The target is the bacterial UPF0102 protein FRD01_21055.

Target sequence: MTQQRIDLGKKSESIAADFLEKQGWSILERNYRCTLGEIDIIAERIDEVAGAFRKTIALVEVKSRRRRPGLRPEHQMTLGKRRRLVRLAKSYIRARRVRARVRFDVVAVEWNAEEYVVRHHESAFDANGHVT

Starting binder sequence: MSEIEKEKKRIKLELRFLLSLEKELEEEVEEEAKKKGKGKKGKGKKKREGYYVPTAALRNNPYLRDTREQIRLQTEIFSALERLEEEEKQ

In silico complex, binder last:
Amino acid sequence: MTQQRIDLGKKSESIAADFLEKQGWSILERNYRCTLGEIDIIAERIDEVAGAFRKTIALVEVKSRRRRPGLRPEHQMTLGKRRRLVRLAKSYIRARRVRARVRFDVVAVEWNAEEYVVRHHESAFDANGHVT
Amino acid sequence: MSEIEKEKKRIKLELRFLLSLEKELEEEVEEEAKKKGKGKKGKGKKKREGYYVPTAALRNNPYLRDTREQIRLQTEIFSALERLEEEEKQ
């Protein structure tokens, strides 16, 4: 049996991926790595908006944490980490020649014992890493 | 907030990202064009001092073209959402 800390992190990522699939996303990659860092989940969805088909790629950071009273739900990562994710996105676009709208999302898996709640923060920050 | 308003906000954030990427790509194309004039710092009449950026190099870069197409698409969708929003008020 693998270490429980490793299993919890992988469990939270699997939970986040399943959540995204239920919302209509296709998982393109998990644990994408390059010299700039890592992206936890890269997901794709095609929808029709105002009569046009649009492909969106979400670069998703998964946060696994214990639920606590007073935890701010919108604060998911530091400014430095958000800025690194923006740089990673630009690298990913070049590496895969992405032709899609690109979005930065956070999925938080908040544990209370063996139960959890999934919170999805769509478009959680802008190109400068500022929370919106 | 309505679903249209939420989507308009998301498009604005995406446009900021795309514009930032476009600027980086333009700078890369411009830097490559300057390397072609690298030899002796050209004071000759034939030497372009960089005030003519090759338009074909900018238009033919595939990543820049792709980025500009996404900007155009998102802008068109934003405008269509504004029209739908106005129709809902009537």
């Amino acid at each position: 049996m693998t270490q429980q800390r490793i299993d919890l992190g992988k469990k939270s990522e699997s939970i986040a991926a399943d959540f995204l699939e239920k919302q209509g996303w296709s998982i393109l990659e998990r644990n994408y790595r390059c010299t700039l860092g890592e992206i936890d989940i890269i997901a794709e969805r095609i929808d029709e908006v105002a009569g046009a088909f649009r492909k969106t790629i979400a670069l998703v950071e998964v946060k696994s944490r214990r639920r606590r009273p007073g935890l701010r739900p919108e604060h998911q990562m530091t400014l430095g980490k958000r800025r690194r994710l923006v740089r990673l996105a630009k690298s990913y676009i070049r590496a895969r020649r992405v032709r899609a709208r690109v979005r930065f999302d956070v999925v938080a898996v908040e544990w209370n014992a063996e139960e959890y709640v999934v919170r999805h923060h769509e478009s959680a920050f802008d190109a400068n890493g500022h929370v919106t | 907030m309505s679903e249209i308003e939420k989507e308009k906000k998301r498009i604005k954030l995406e446009l900021r990202f795309l514009l930032s990427l476009e600027k980086e790509l333009e700078e890369e194309v411009e830097e490559e064009a300057k390397k072609k004039g690298k030899g002796k710092k050209g004071k000759g009449k034939k030497k372009r001092e960089g005030y003519y950026v090759p338009t074909a190099a900018l238009r033919n870069n595939p990543y820049l073209r792709d980025t500009r197409e996404q900007i155009r698409l998102q802008t068109e969708i934003f405008s269509a959402l504004e029209r739908l929003e106005e129709e809902e008020k009537q």

All structures and binding changes here are computed predictions, not lab measurements.

## Mutant 1

The binder changes are L13->K in helix 1 and A80->V in helix 3. L13 rests against target T132, and A80 grazes target A50. After these changes, the binder shows a large predicted loss in affinity relative to the start, which remains the current lead. No reliable binding pose emerges, possibly because lysine replaces a nonpolar contact with a charge.

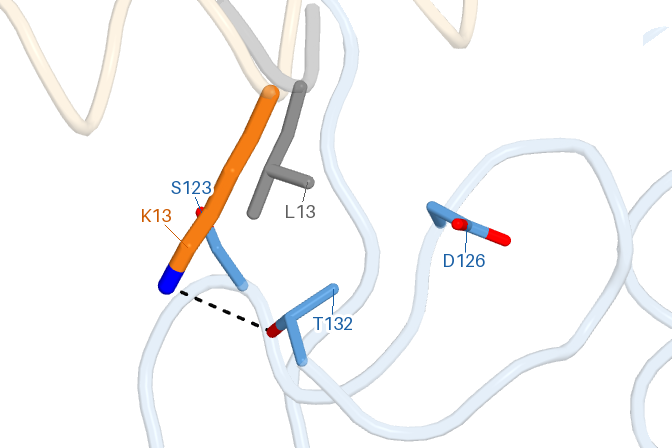
L13->K near target D126 and T132, with the old side chain gray, the new one orange and target residues blue. Throughout, dashed lines are the polar contacts of just the one model drawn; a bond that most other predictions lack is treated as absent in the text.

## Mutant 2

E14->R reverses a charge lying against target R101, and P62->L alters a helix 3 residue that skims target R97. Predicted binding vs. the current lead: far weaker. The binder's placement is uncertain, but repulsion between the new arginine and target R101 is a plausible cause.

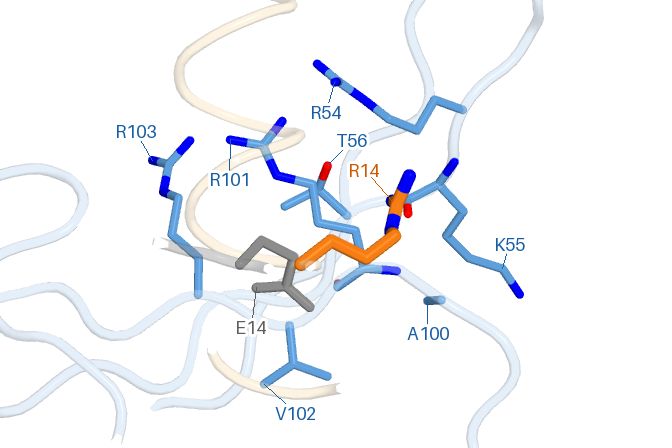
E14->R, overlaid on the earlier pose, near target R101 and R103.

## Mutant 3

R10->F removes an arginine that touches target S123 and pairs with E122, but sits near the like-charged R103. L21->F enlarges a helix 1 contact with target K90 and I93. In our computational screen, the pair is predicted to strengthen binding, and it becomes the current lead. F10 keeps the contact with target S123, while F21 also reaches target R94. Relief of repulsion and broader packing may both contribute.

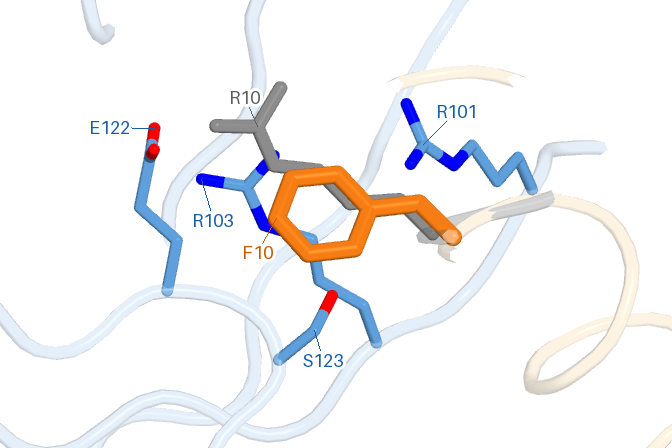
R10->F near target R103, E122 and S123.

## Mutant 4

E7->D shortens a glutamate that touches target V49 and forms salt bridges with R54 and R101. I77->Q makes a contact with target V49 and R54 polar. After both changes, predicted affinity falls far below the current lead's, with no dependable pose. Aspartate may lack the reach, and glutamine may suit the valine poorly.

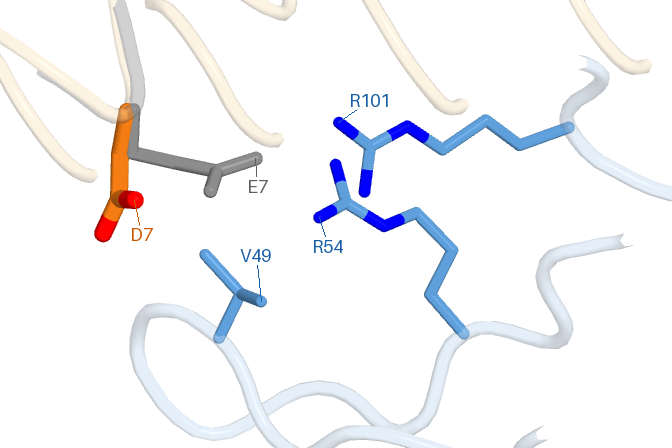
E7->D, overlaid on the earlier pose, near target V49, R54 and R101.

## Mutant 5

I11->V trims a marginal contact with target R54, E14->D shortens a salt-bridge partner of target R101, and Y63->R replaces a ring lying against target R94 and R97. Predicted binding vs. the current lead: about equivalent, so none is kept. D14 retains the bridge, and R63 hydrogen bonds to the backbone of target R94. That bond may offset packing lost at binder F17 and L81.

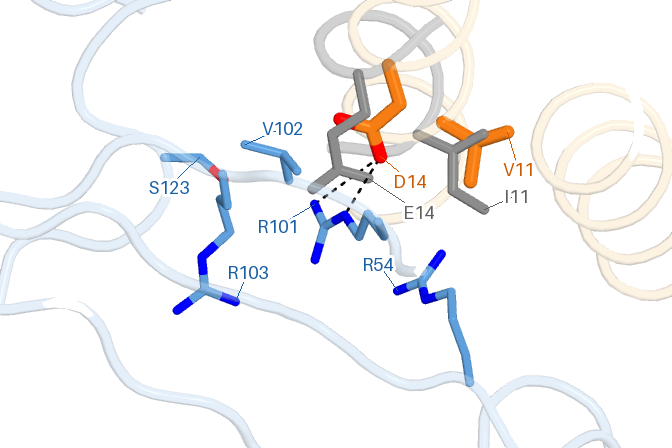
E14->D and I11->V near target R54 and R101.

## Mutant 6

E7->D, beside target V49, R54 and R101, now comes with S20->T and L81->K. S20 hydrogen bonds to target K90, and L81 covers target V49 and A50. The trio is predicted to bind far more weakly than the current lead. Without a trustworthy pose the cause is unclear, though the shorter acid and a charge facing nonpolar residues are both suspects.

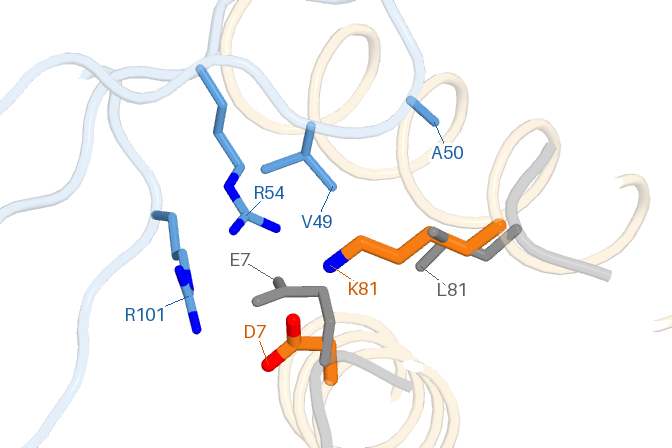
E7->D and L81->K, overlaid on the earlier pose, near target V49, A50, R54 and R101.

## Mutant 7

F21->H alters the ring lying on target K90, I93 and R94, and E28->Q neutralizes a salt-bridge partner of that R94. After these changes, the binder shows a large computed loss in affinity against the current lead. It cannot be placed reliably, perhaps because both nonpolar packing and charge pairing along this target helix suffer.

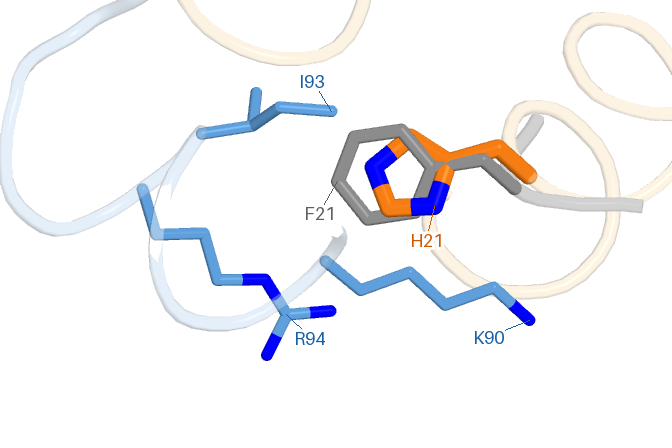
F21->H, overlaid on the earlier pose, near target K90, I93 and R94.

## Mutant 8

F10->D and L13->V alter contacts with target S123 and T132, respectively, while E24->R replaces an acid paired with target K90 and R94. Predicted binding vs. the current lead: far weaker. No clear pose results. An arginine facing those basic residues is probably unfavorable, though its effect is not isolated.

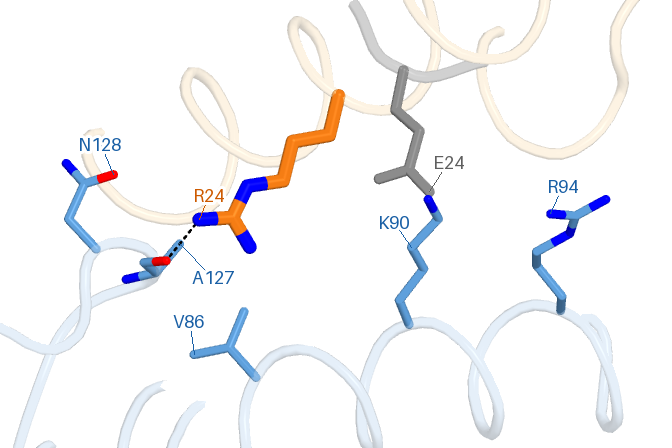
E24->R near target K90 and R94.

## Mutant 9

E28->R reverses the charge paired with target R94, and L81->D replaces the leucine on target V49 and A50. Our screen predicts much weaker binding than for the current lead. The binder adopts a different pose, with D81 bridging to target K90 and R94, and R28 hydrogen bonding to the backbone of target A50. The redistributed charges likely disfavor the original arrangement.

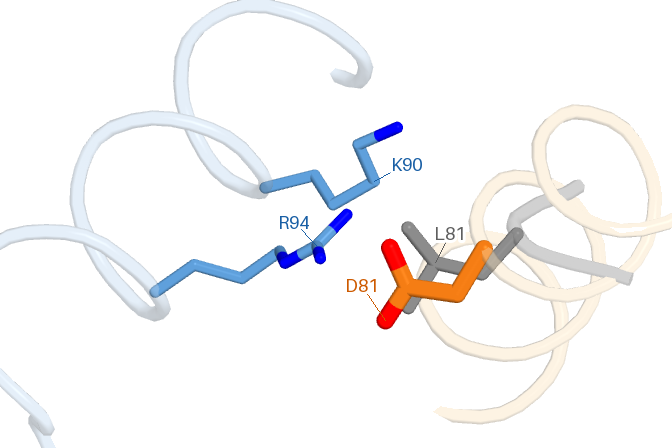
L81->D near target K90 and R94, with the earlier binder overlaid on the mutant's pose.

## Mutant 10

E14->Q neutralizes a salt-bridge partner of target R101, I77->L reshapes a contact with target V49 and R54, and A80->E replaces a residue grazing target A50. After these changes, the binder shows a predicted gain in affinity and becomes the current lead.

Q14 stays against target R101 and hydrogen bonds to the backbone of V102, a pairing that suits an amide beside a strand. L77 keeps target V49, and E80 makes no consistent contact. Binder F10 shifts from target S123 onto R101 and R103, while binder E7 loses its bridge to target R54. The backbone bond and repacking may explain the gain.

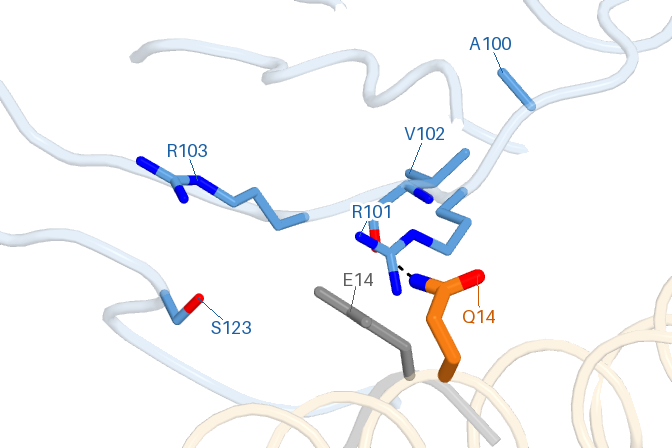
E14->Q near target R101, V102 and R103.

## Mutant 11

Q14->E and F21->L restore two starting residues. Q14 contacts target R101 and V102, and F21 spans target K90, I93 and R94. Predicted binding vs. the current lead: weaker. E14 keeps the backbone bond and regains its salt bridge, but L21 reaches only target K90. This suggests that losing the ring is the larger cost.

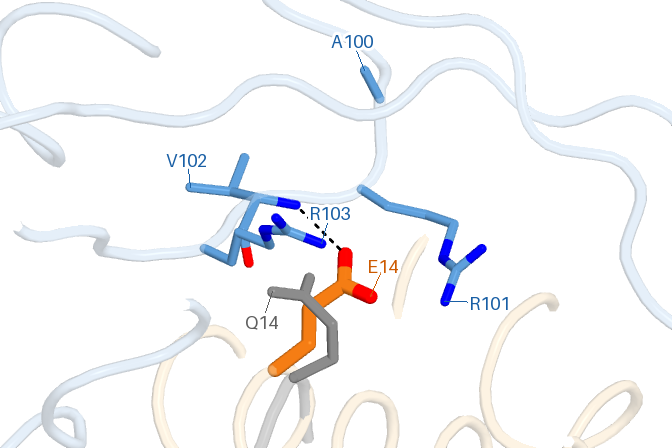
Q14->E near target R101 and V102.

## Mutant 12

E7->S removes an acid that touches target V49 and pairs with R101, and Y63->E removes the ring against target R94 and R97. The pair is predicted to weaken binding greatly relative to the current lead. The pose is unresolved. Lost packing may be responsible, even though glutamate looks like a charge match for the target's arginines.

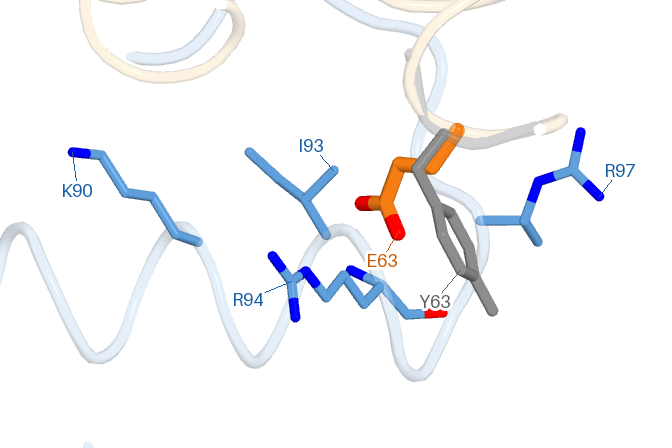
Y63->E, overlaid on the earlier pose, near target R94 and R97.

## Mutant 13

E7->K reverses the charge beside target V49 and R101, and E24->I removes a salt-bridge partner of target K90. After both changes, modelled affinity drops far below the current lead's. There is no reliable pose to interpret, and the loss of either charge pair could be the cause.

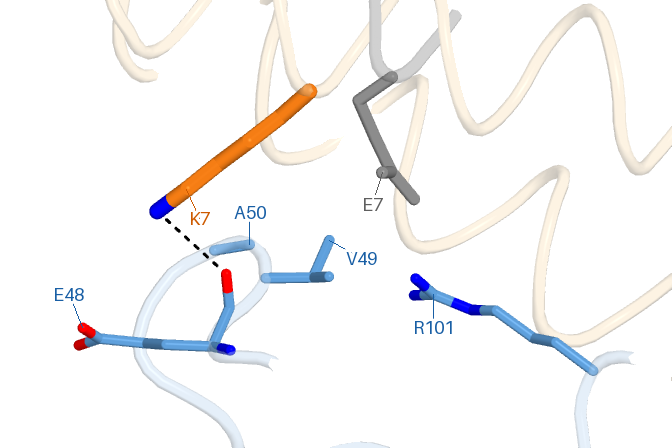
E7->K near target E48, V49 and R101.

## Mutant 14

L25->F and L84->M replace leucines that only brush target R94 and A50, respectively. Predicted binding vs. the current lead: weaker. Both new side chains make fuller contact, but binder F17 loses target V86 and A89. Extra reach at the edges may unseat the center.

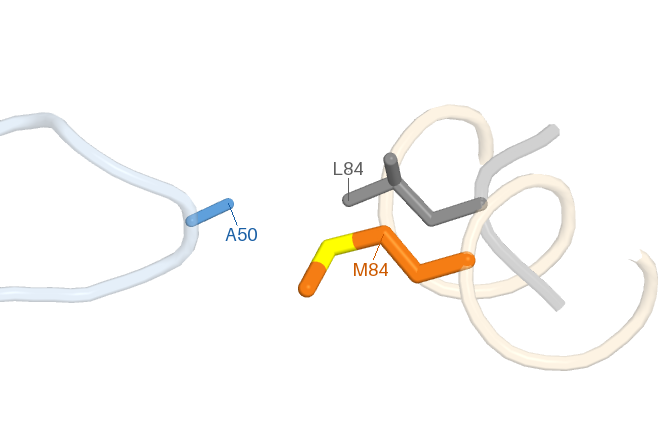
L84->M near target A50.

## Mutant 15

E7->K again replaces the acid beside target V49 and R101, now with L18->Y at a position lacking a consistent target contact. In our screen, the pair is predicted to strengthen binding, and it becomes the current lead.

K7 keeps target V49 and engages E48 through a salt bridge and a backbone hydrogen bond. Y18 hydrogen bonds to the backbone of target A100, which a leucine side chain cannot do. Binder R16 also settles against target D126, and binder E80 and L81 against target A50. Since lysine is accommodated here, E24->I may explain mutant 13, unless K7 depends on Y18.

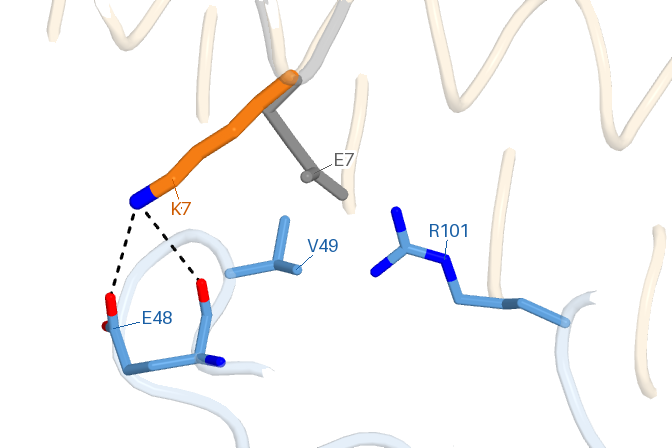
E7->K beside target E48, V49 and R101.

## Mutant 16

Y18->E removes the hydroxyl bonded to target A100, D66->N neutralizes the partner of target R97 and R99, and E80->R reverses a charge beside target A50. After these changes, the binder shows a large predicted loss in affinity relative to the current lead. Its placement is uncertain, plausibly because a backbone bond and salt bridges go together.

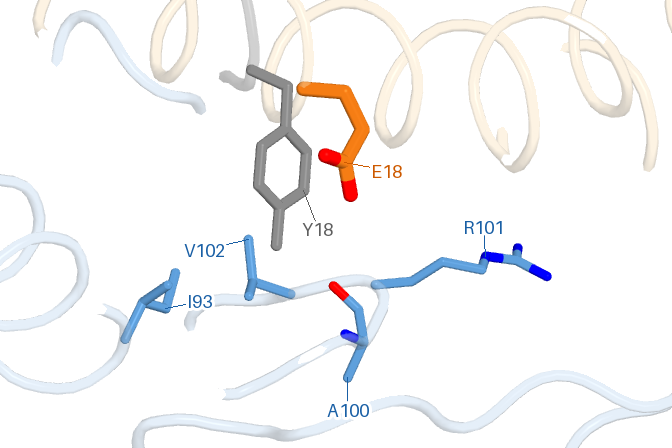
Y18->E, overlaid on the earlier pose, near target I93 and A100.

## Mutant 17

R16->K swaps the base paired with target D126, and S20->D replaces a serine hydrogen bonded to target K90. Predicted binding vs. the current lead: about equivalent, so neither is kept. K16 preserves the salt bridge, while D20 hardly reaches the target lysine, which may be why its charge brings no net benefit.

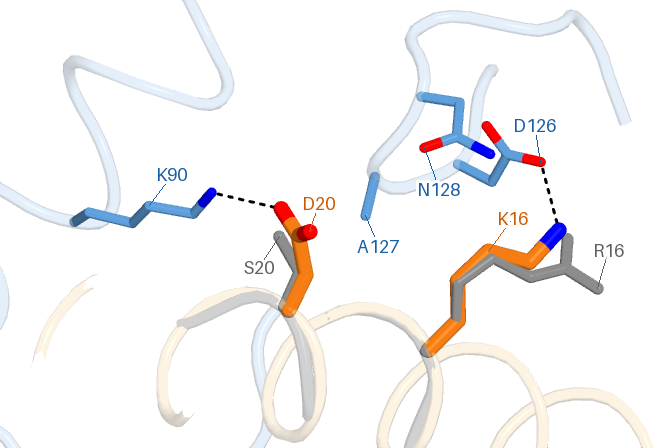
R16->K and S20->D near target D126 and K90.

## Mutant 18

F17->M replaces a ring nestled among target V86, A89, K90, I93, V102, F104 and A127, and P62->Q alters a glancing contact with target R97. Our screen predicts far weaker binding than for the current lead. Q62 now lies against target R97, but M17 retains only target V102, F104 and A127, and binder S20 and F21 also lose contacts. Methionine probably cannot fill this pocket as the ring does.

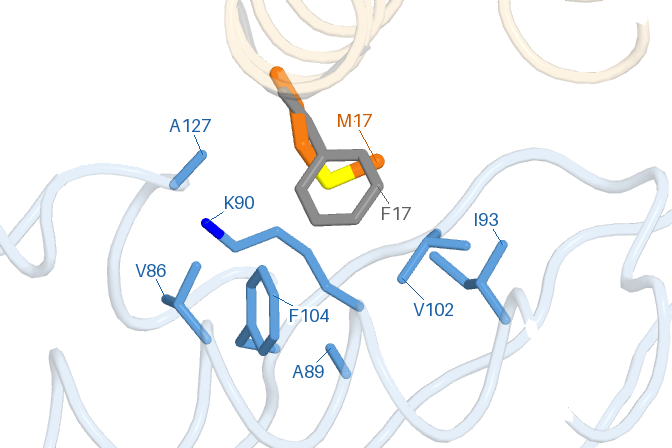
F17->M among target V86, I93, V102 and F104.

## What the predictions favor

The best design is mutant 15, predicted to bind far more strongly than the start. It carries E7->K, R10->F, E14->Q, L18->Y, L21->F, I77->L and A80->E.

Final binder sequence: MSEIEKKKKFIKLQLRFYLSFEKELEEEVEEEAKKKGKGKKGKGKKKREGYYVPTAALRNNPYLRDTREQIRLQTELFSELERLEEEEKQ

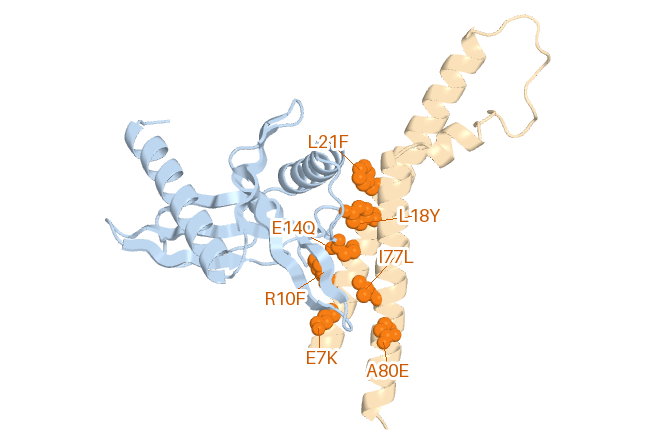
The final complex, with the target pale blue, the binder pale orange and side chains that differ from the start as orange spheres.

The predictions favor an aromatic core on binder helix 1: F17 in the pocket between the target's helix and strand, F21 across target K90, I93 and R94, and F10 against target R101 and R103. Around it, they favor side chains that bond to the target's backbone, with K7 reaching E48, Q14 reaching V102 and Y18 reaching A100.

At the rim, the favored binder keeps acids at 24, 28 and 66 for target K90, R94, R97 and R99, and a base at 16 for target D126. Helix 3 leucines at 77, 81 and 84 cover target V49 and A50.

The predictions argue against arginine at binder 14, 24 or 28, smaller or more polar replacements for F17 and F21, a charge at 81, and edge changes that disturb F17. Because every mutant combines changes, these single-position preferences remain inferences.